User: The target, a bacterial glutathione S-transferase domain protein, is: MIILHIAKRKDWEDGLEKGEYSPRSLSFEGFIHCSTAEQIINIANANFKNEKGLVLLCIDSSKVKAEIHFEKGGREYYPHIYGPLNLDAVVKTCEFEPGLDGNFSLPAGVEELVRLFK

The starting binder, a nanobody, is: QVQLVESGGGSVQAGGSLRLSCAASGYTLSTANIGWFRQAPGKEREGVAALDVEGGRAYYADSVKGRFTVSLDNAKNTVYLQMNSLKPEDTALYYCAASNRRGGYLTDEGRWDYWGQGTQVTVSA

The two are predicted to dock like this:
Amino acid sequence: MIILHIAKRKDWEDGLEKGEYSPRSLSFEGFIHCSTAEQIINIANANFKNEKGLVLLCIDSSKVKAEIHFEKGGREYYPHIYGPLNLDAVVKTCEFEPGLDGNFSLPAGVEELVRLFK
Amino acid sequence: QVQLVESGGGSVQAGGSLRLSCAASGYTLSTANIGWFRQAPGKEREGVAALDVEGGRAYYADSVKGRFTVSLDNAKNTVYLQMNSLKPEDTALYYCAASNRRGGYLTDEGRWDYWGQGTQVTVSA
């Protein structure tokens, strides 16, 4: 299935250079925060409102080498990747920019991608 | 008006203990993400401990695991940082922070909405 991650462009580009993606949450919380397609816009608006320079990573969960656990974050369960993200698990990246009201919408093609990887 | 007020800092010898408090007003901590951060002179602010209250998880920086404990007193709307076995390296200005962000985001990538003014901790050799 497709799971989604909001990355800072700088961190994603560093991962491309180093051959694996490791955001700060991995060292502090022990995992990479992910969301389903149904969750990602609420997460973006709650945590990243007005923030520019973001990239949405579309991840094929079956290709992720680290363990994935669905765990409670607040009141809902979210996919968490417990280790560095191997780059070949990322099947699509999208520019992820807020609209004029500071809120986000799902980039074009992401819904179709989610359906194809069921 | 949201206020976070830290207290309990001070000077202590290495090996000693301190308990920091962060009292919140105008904001309910029992549904918040709560963090403790520190900044030593000439260094970047770093996360020390964090609490996803609704998720029931606490996280600690490797440098403080086993020595520091974060807890919440719902009745007092106050979060604590119990600091044991203190080392000179723990000397810093300590801040509490809170956020109502979703998904249990506890790093600075999720941004923190409210910050206290800080309380100084000094550990002498």

Where do they meet?

Reply: The binder's CDR3 loop lies against the target's Arg24, Phe28, Glu29, His33 and the stretch from Ile43 to Phe48, while CDR2 reaches Phe28, Glu71, Gly74 and Arg75. Numbering runs sequentially along each chain. All structures and outcomes here are computed predictions, with nothing measured in an assay.

User: Binder Gly104 grazes target Glu29 and His33, and binder Asp108 forms a salt bridge with Arg24. Does Gly104Pro/Asp108Arg enhance binding?

Reply: No, predicted binding falls sharply, and no reliable pose emerges. Proline may strain the loop, or the new arginine may repel target Arg24.

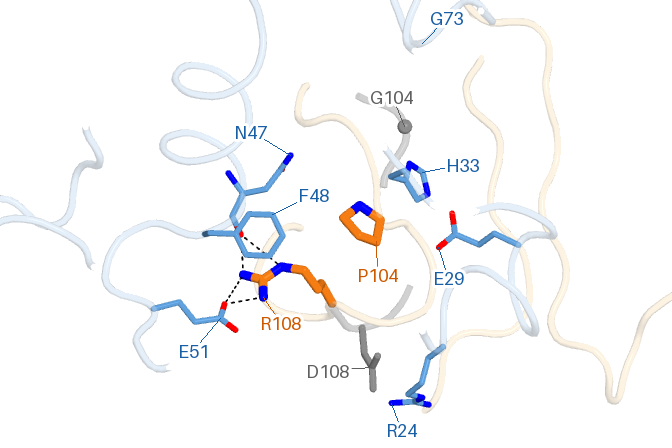
Gly104Pro/Asp108Arg near target Arg24, Glu29 and His33, with old side chains gray, new ones orange and target residues blue. Throughout, dashed lines are the polar contacts of just the one model drawn; the text goes by what most predictions agree on, which may be fewer bonds.

User: Binder Arg102 packs against target Ala46, and its backbone hydrogen-bonds to Asn47. Does Arg102Ser/Gly104His make a better or worse binder?

Reply: Neither; the prediction stays comparable, so the starting design stands. Both new residues only brush the target, but binder Arg101 takes over the Ala46 contact, perhaps compensating.

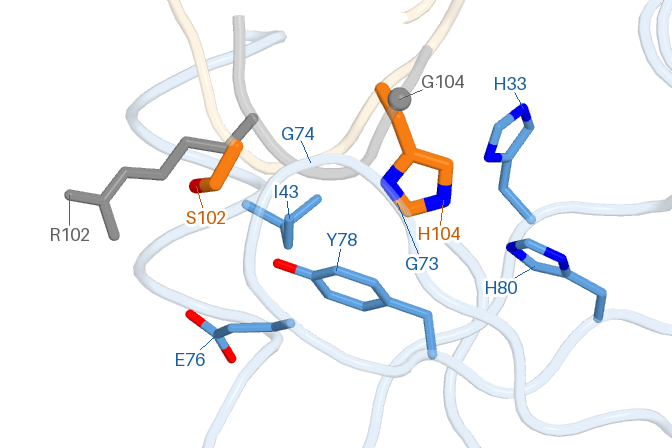
Arg102Ser/Gly104His near target His33, Ile43 and Tyr78.

User: At the positions facing target Ala46 and Arg24, is Arg102Lys/Asp108Ala an upgrade or a downgrade?

Reply: A predicted upgrade, and both changes carry forward. Lysine keeps arginine's contacts, while alanine gives up the salt bridge to target Arg24. That bridge seems dispensable, but the contacts don't explain the gain.

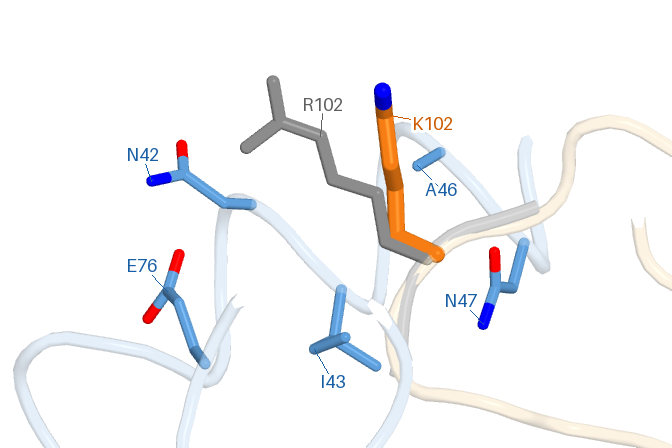
Arg102Lys near target Ala46 and Asn47.

User: Binder Lys102 now holds target Ala46 and Asn47, and Gly104 has only glancing contacts. Does Lys102Leu/Gly104Thr enhance binding?

Reply: No, it reduces predicted binding. Leucine keeps target Ala46 but loses the Asn47 hydrogen bond. Threonine adds a backbone bond to His33 and packing against Gly73 and Tyr78, so extra contacts don't guarantee improvement. Either change could be responsible.

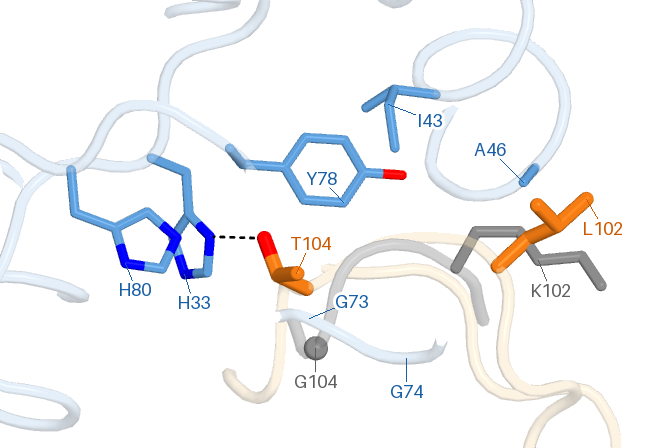
Lys102Leu/Gly104Thr near target His33, Ala46 and Tyr78.

User: Binder Asp52 hydrogen-bonds to target Gly74's backbone, and binder Glu54 packs against Gly74 and Arg75, forming a salt bridge with the latter. Is Asp52Thr/Glu54Ser better or worse?

Reply: A worse binder, as modelled. Neither new residue keeps a lasting contact, so removing both acids probably loosens CDR2's hold on this target loop.

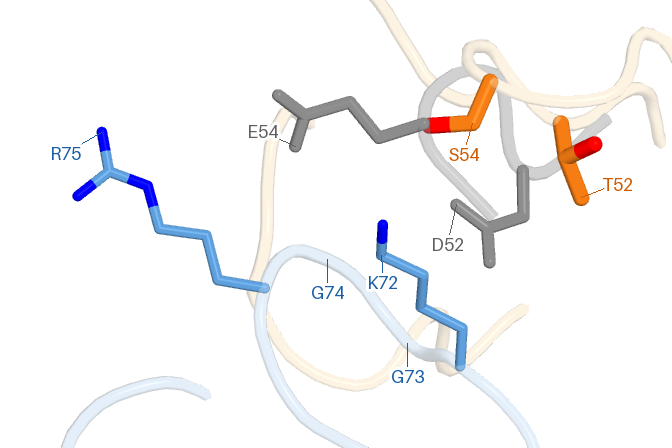
Asp52Thr/Glu54Ser near target Gly74 and Arg75.

User: Binder Arg57 pairs with target Glu71, and binder Tyr105 packs against His33, Ile43 and Phe48. Is Arg57Tyr/Tyr105Glu an upgrade or a downgrade?

Reply: A steep predicted downgrade, without a trustworthy pose. A salt bridge goes and a charge replaces a ring in a largely hydrophobic spot; either could hurt.

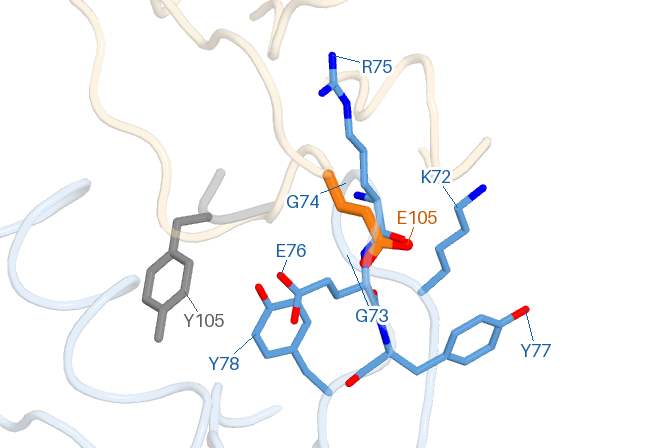
Tyr105Glu, with the variant overlaid on the earlier pose, and target Gly74, Arg75 and Tyr78.

User: Does Tyr105Ser alone, replacing that same ring, enhance binding?

Reply: No, predicted binding weakens. Serine touches target His33 and hydrogen-bonds to Glu29, but loses Ile43 and Phe48. The pose shifts, and CDR2 loses contacts with target Gly74 and Arg75. The large ring likely anchors the binder.

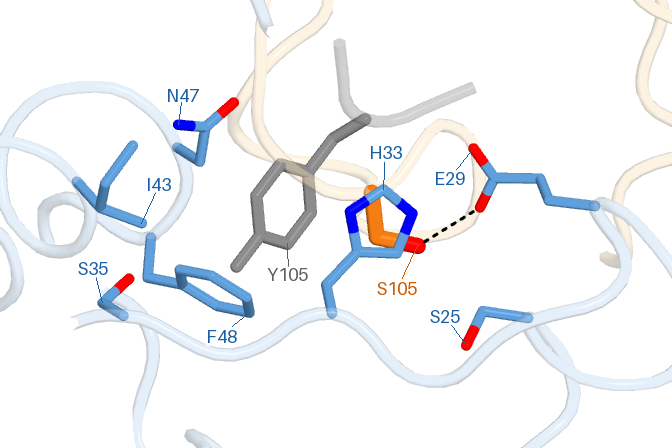
Tyr105Ser near target Glu29, His33, Ile43 and Phe48.

User: Does Glu54Ser alone, at the salt bridge to target Arg75, make a better or worse binder?

Reply: A much worse one in the prediction, with no dependable pose. The glutamate appears important in this arrangement, though the contacts don't explain why adding Asp52Thr softened the loss.

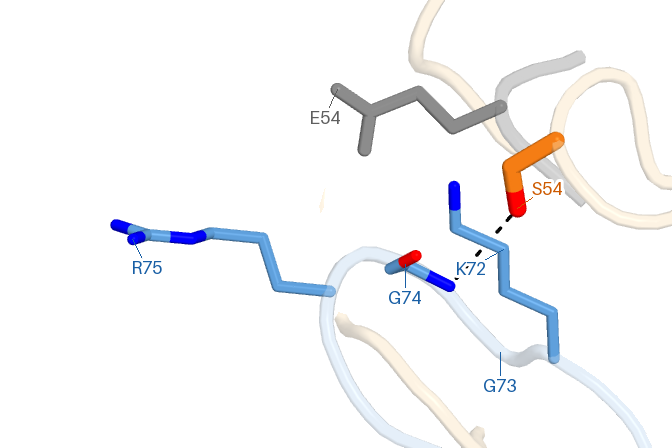
Glu54Ser near target Gly74 and Arg75.

User: Is Asp52Tyr, at the hydrogen bond to target Gly74, an upgrade or a downgrade?

Reply: A computed downgrade. Tyrosine bonds to target Glu29 instead. The salt bridges to target Arg75 and Glu71 disappear, despite a new one to Arg24, suggesting that the bulky ring displaces CDR2.

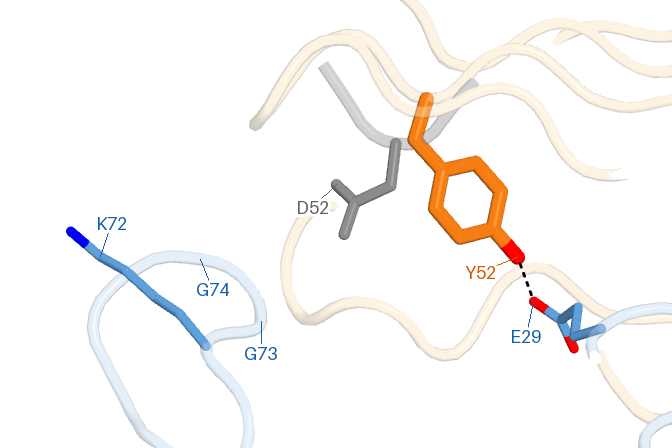
Asp52Tyr near target Glu29 and Gly74.

User: Binder Arg111 makes no lasting contact in the best design so far. Does Arg111Tyr enhance binding?

Reply: Yes, predicted binding improves greatly, and the change is kept. Tyrosine packs against target Asn47, and their backbones hydrogen-bond. The pose shifts: binder Asp52 and Glu54 release target Gly74, while binder Lys102 reaches it and Tyr59 meets Phe28. The ring may seat CDR3 better than the flexible, charged arginine.

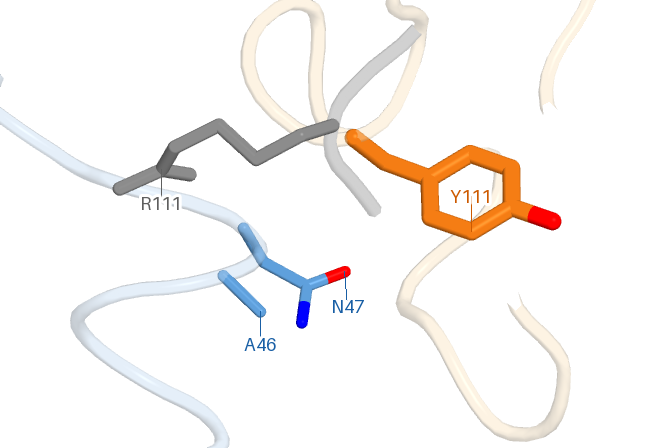
Arg111Tyr near target Ala46 and Asn47, with the old binder overlaid on the new pose.

User: Binder Val53 has no stable contact, while Arg101 packs against target Ala46 and hydrogen-bonds to its backbone. Is Val53Ala/Arg101Lys better or worse?

Reply: A better binder by prediction, and now the best design so far. Lysine keeps arginine's contacts, and alanine makes none. Binder Thr107 gains target Ser25 while Leu106 loses Phe28, which leaves the improvement largely unexplained.

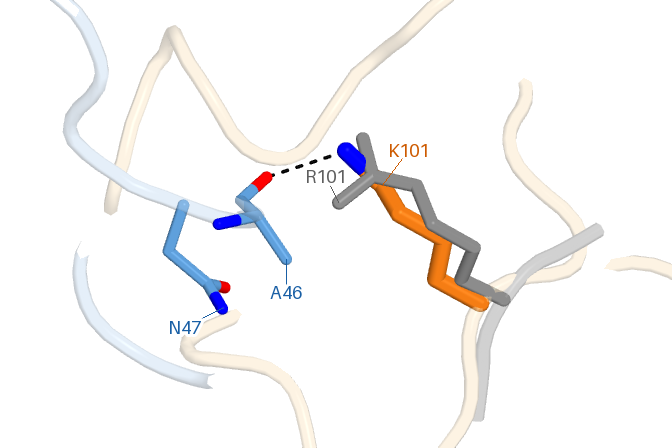
Arg101Lys near target Ala46 and Asn47.

User: Binder Gly103 skims target His33 and Tyr78, and Leu106 meets Glu29 through packing and a backbone hydrogen bond. Is Gly103Tyr/Leu106Arg an upgrade or a downgrade?

Reply: Neither; a predicted sideways move, not kept. Tyrosine hydrogen-bonds to target His33 and His80 and packs broadly, and arginine adds a salt bridge to Glu29. The cost of burying polar groups, or binder Lys101's lost hydrogen bond, may offset these gains.

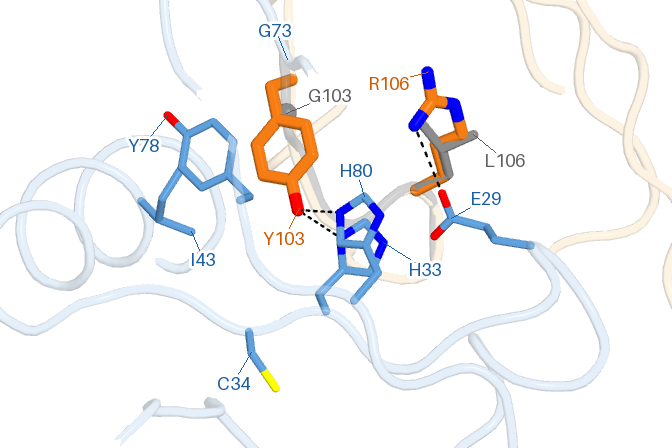
Gly103Tyr/Leu106Arg near target Glu29, His33 and His80.

User: Binder Leu106 sits on target Glu29, and Tyr111 on Asn47. Does Leu106Ile/Tyr111Phe enhance binding?

Reply: No, predicted binding is essentially unaltered, so neither is kept. Both backbone hydrogen bonds go, but the packing remains and isoleucine adds target Phe28. Similar shapes seem to suffice.

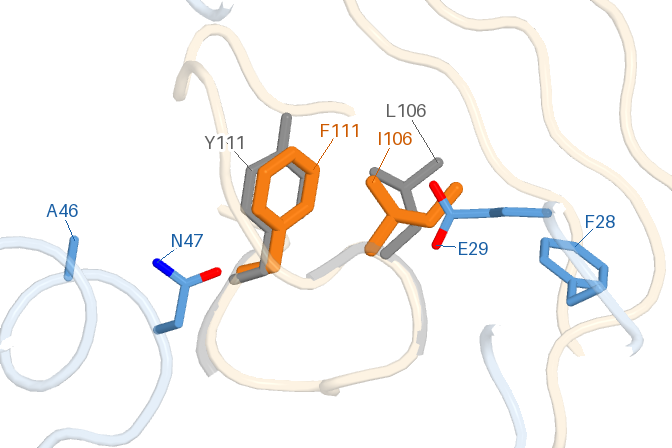
Leu106Ile/Tyr111Phe near target Phe28, Glu29 and Asn47.

User: Binder Arg57 now only brushes target Glu29. Tyr105 packs against Ile6, His33, Ile43, Asn47 and Phe48, hydrogen-bonding to the backbones of Ile6 and His33. Is Arg57Phe/Tyr105His better or worse?

Reply: A far worse binder, as computed. Phenylalanine finds no steady partner, and histidine keeps target His33, Asn47 and Phe48 but loses both isoleucines. Its shorter reach is the likelier cause, given the serine result, though the phenylalanine may contribute.

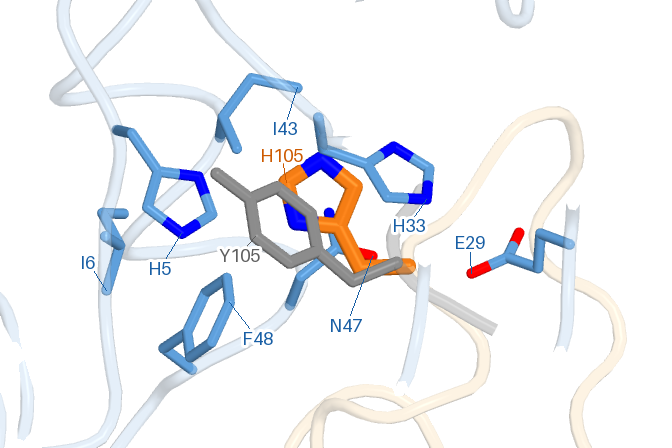
Tyr105His near target Ile6, His33 and Ile43.

User: Binder Gly110 grazes target Ala46 and Asn47, and Leu106 rests on Glu29. Is Leu106Gln/Gly110Asp an upgrade or a downgrade?

Reply: A large predicted downgrade, with no credible pose. Since position 106 accepted arginine and isoleucine in other pairs, suspicion falls on the loss of glycine, which may permit a tight turn.

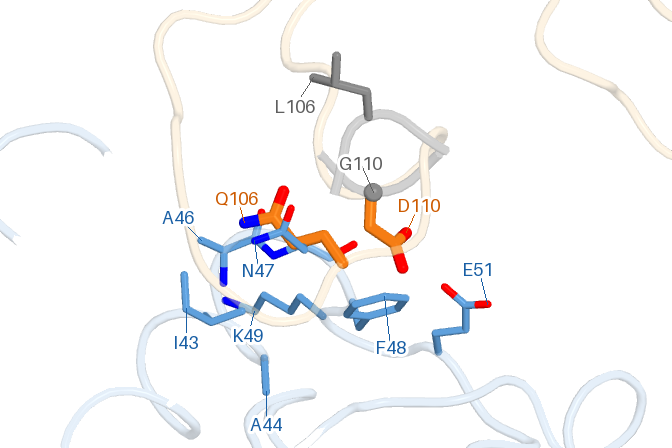
Leu106Gln/Gly110Asp near target Ala46 and Asn47, with the variant overlaid on the earlier pose.

User: Binder Gly104 lightly touches target Glu29, His33 and Asn47, with Leu106 also at Glu29. Does Gly104Arg/Leu106Met enhance binding?

Reply: No, predicted binding drops steeply. Arginine gains target Phe31 and a backbone bond to His33, and methionine adds Phe28. However, binder Tyr105 loses Ile6 and Lys101 loses its hydrogen bond, so the pair may unseat the anchoring ring.

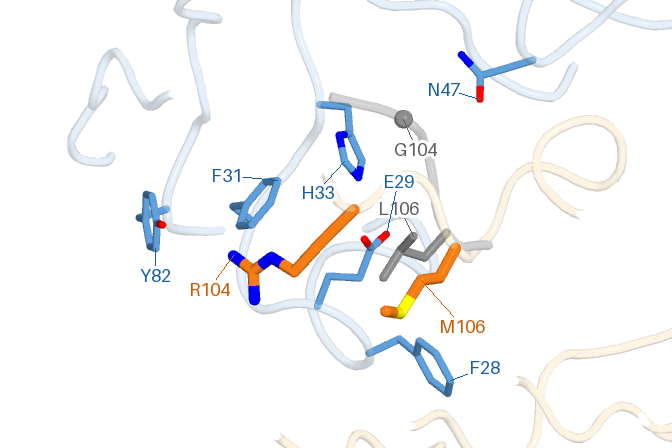
Gly104Arg/Leu106Met near target Phe28, Phe31 and His33.

User: Binder Thr107 packs against target Arg24, Ser25 and Phe28, and Gly110 lies beside Asn47. Is Thr107Lys/Gly110Arg better or worse?

Reply: Predicted to be much worse, with no convincing pose. Lysine could crowd or repel target Arg24, or the loop may need its glycine.

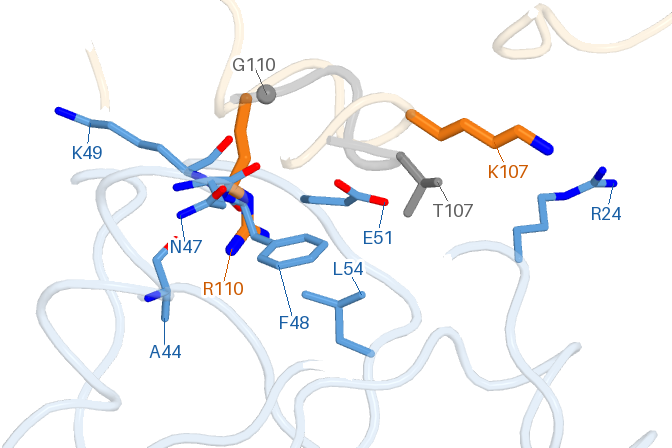
Thr107Lys/Gly110Arg near target Arg24 and Asn47, with the variant overlaid on the earlier pose.

User: Is Tyr111Phe alone, where tyrosine packs and backbone-bonds to target Asn47, an upgrade or a downgrade?

Reply: Neither; the prediction is about level, so tyrosine stays. Phenylalanine keeps the packing without the backbone bond, suggesting that the ring matters more than that bond or the hydroxyl.

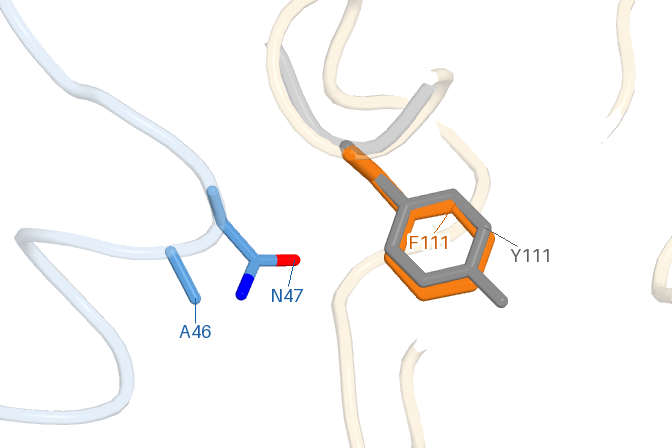
Tyr111Phe near target Ala46 and Asn47.

User: Which design comes out best overall?

Reply: The one carrying Val53Ala/Arg101Lys/Arg102Lys/Asp108Ala/Arg111Tyr, predicted to bind far better than the start, with a confidently modelled interface.

Its sequence is: QVQLVESGGGSVQAGGSLRLSCAASGYTLSTANIGWFRQAPGKEREGVAALDAEGGRAYYADSVKGRFTVSLDNAKNTVYLQMNSLKPEDTALYYCAASNKKGGYLTAEGYWDYWGQGTQVTVSA

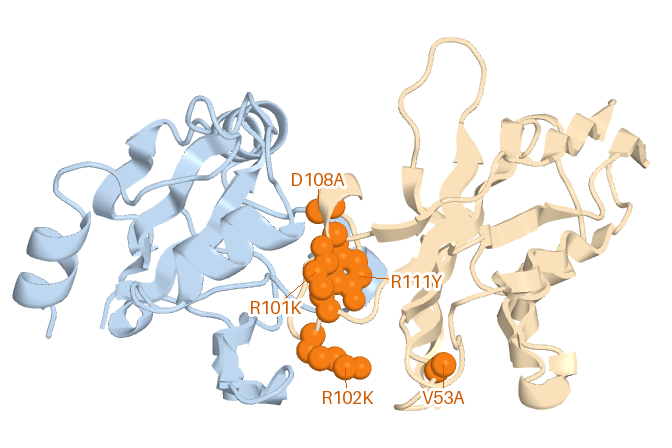
The final complex, with the target pale blue, the binder pale orange and changed side chains as orange spheres.

User: What does this target want from a binder?

Reply: The predictions favor a CDR3 anchored by two aromatic rings. Binder position 105 wants tyrosine, long enough to reach target Ile6 while packing against His33, Ile43 and Phe48. Position 111 wants tyrosine or phenylalanine against target Asn47.

Around these, the favored binder has Lys101 on target Ala46, Lys102 on Gly73 and Gly74, and a small Ala108 on Phe48, although each arrived in a paired change. Binder Leu106, Thr107, Ala50 and Tyr59 cover the patch around target Phe28 and Glu29, and isoleucine appears acceptable at 106.

The predictions discourage smaller or charged residues at 105, and removing the CDR2 acids while they grip the target's Gly74 and Arg75. Paired changes also suggest keeping glycine at 110 and avoiding lysine at 107 or proline, threonine and arginine at 104. Extra contacts and salt bridges alone are no guarantee of better predicted binding; keeping the two rings seated appears to matter more.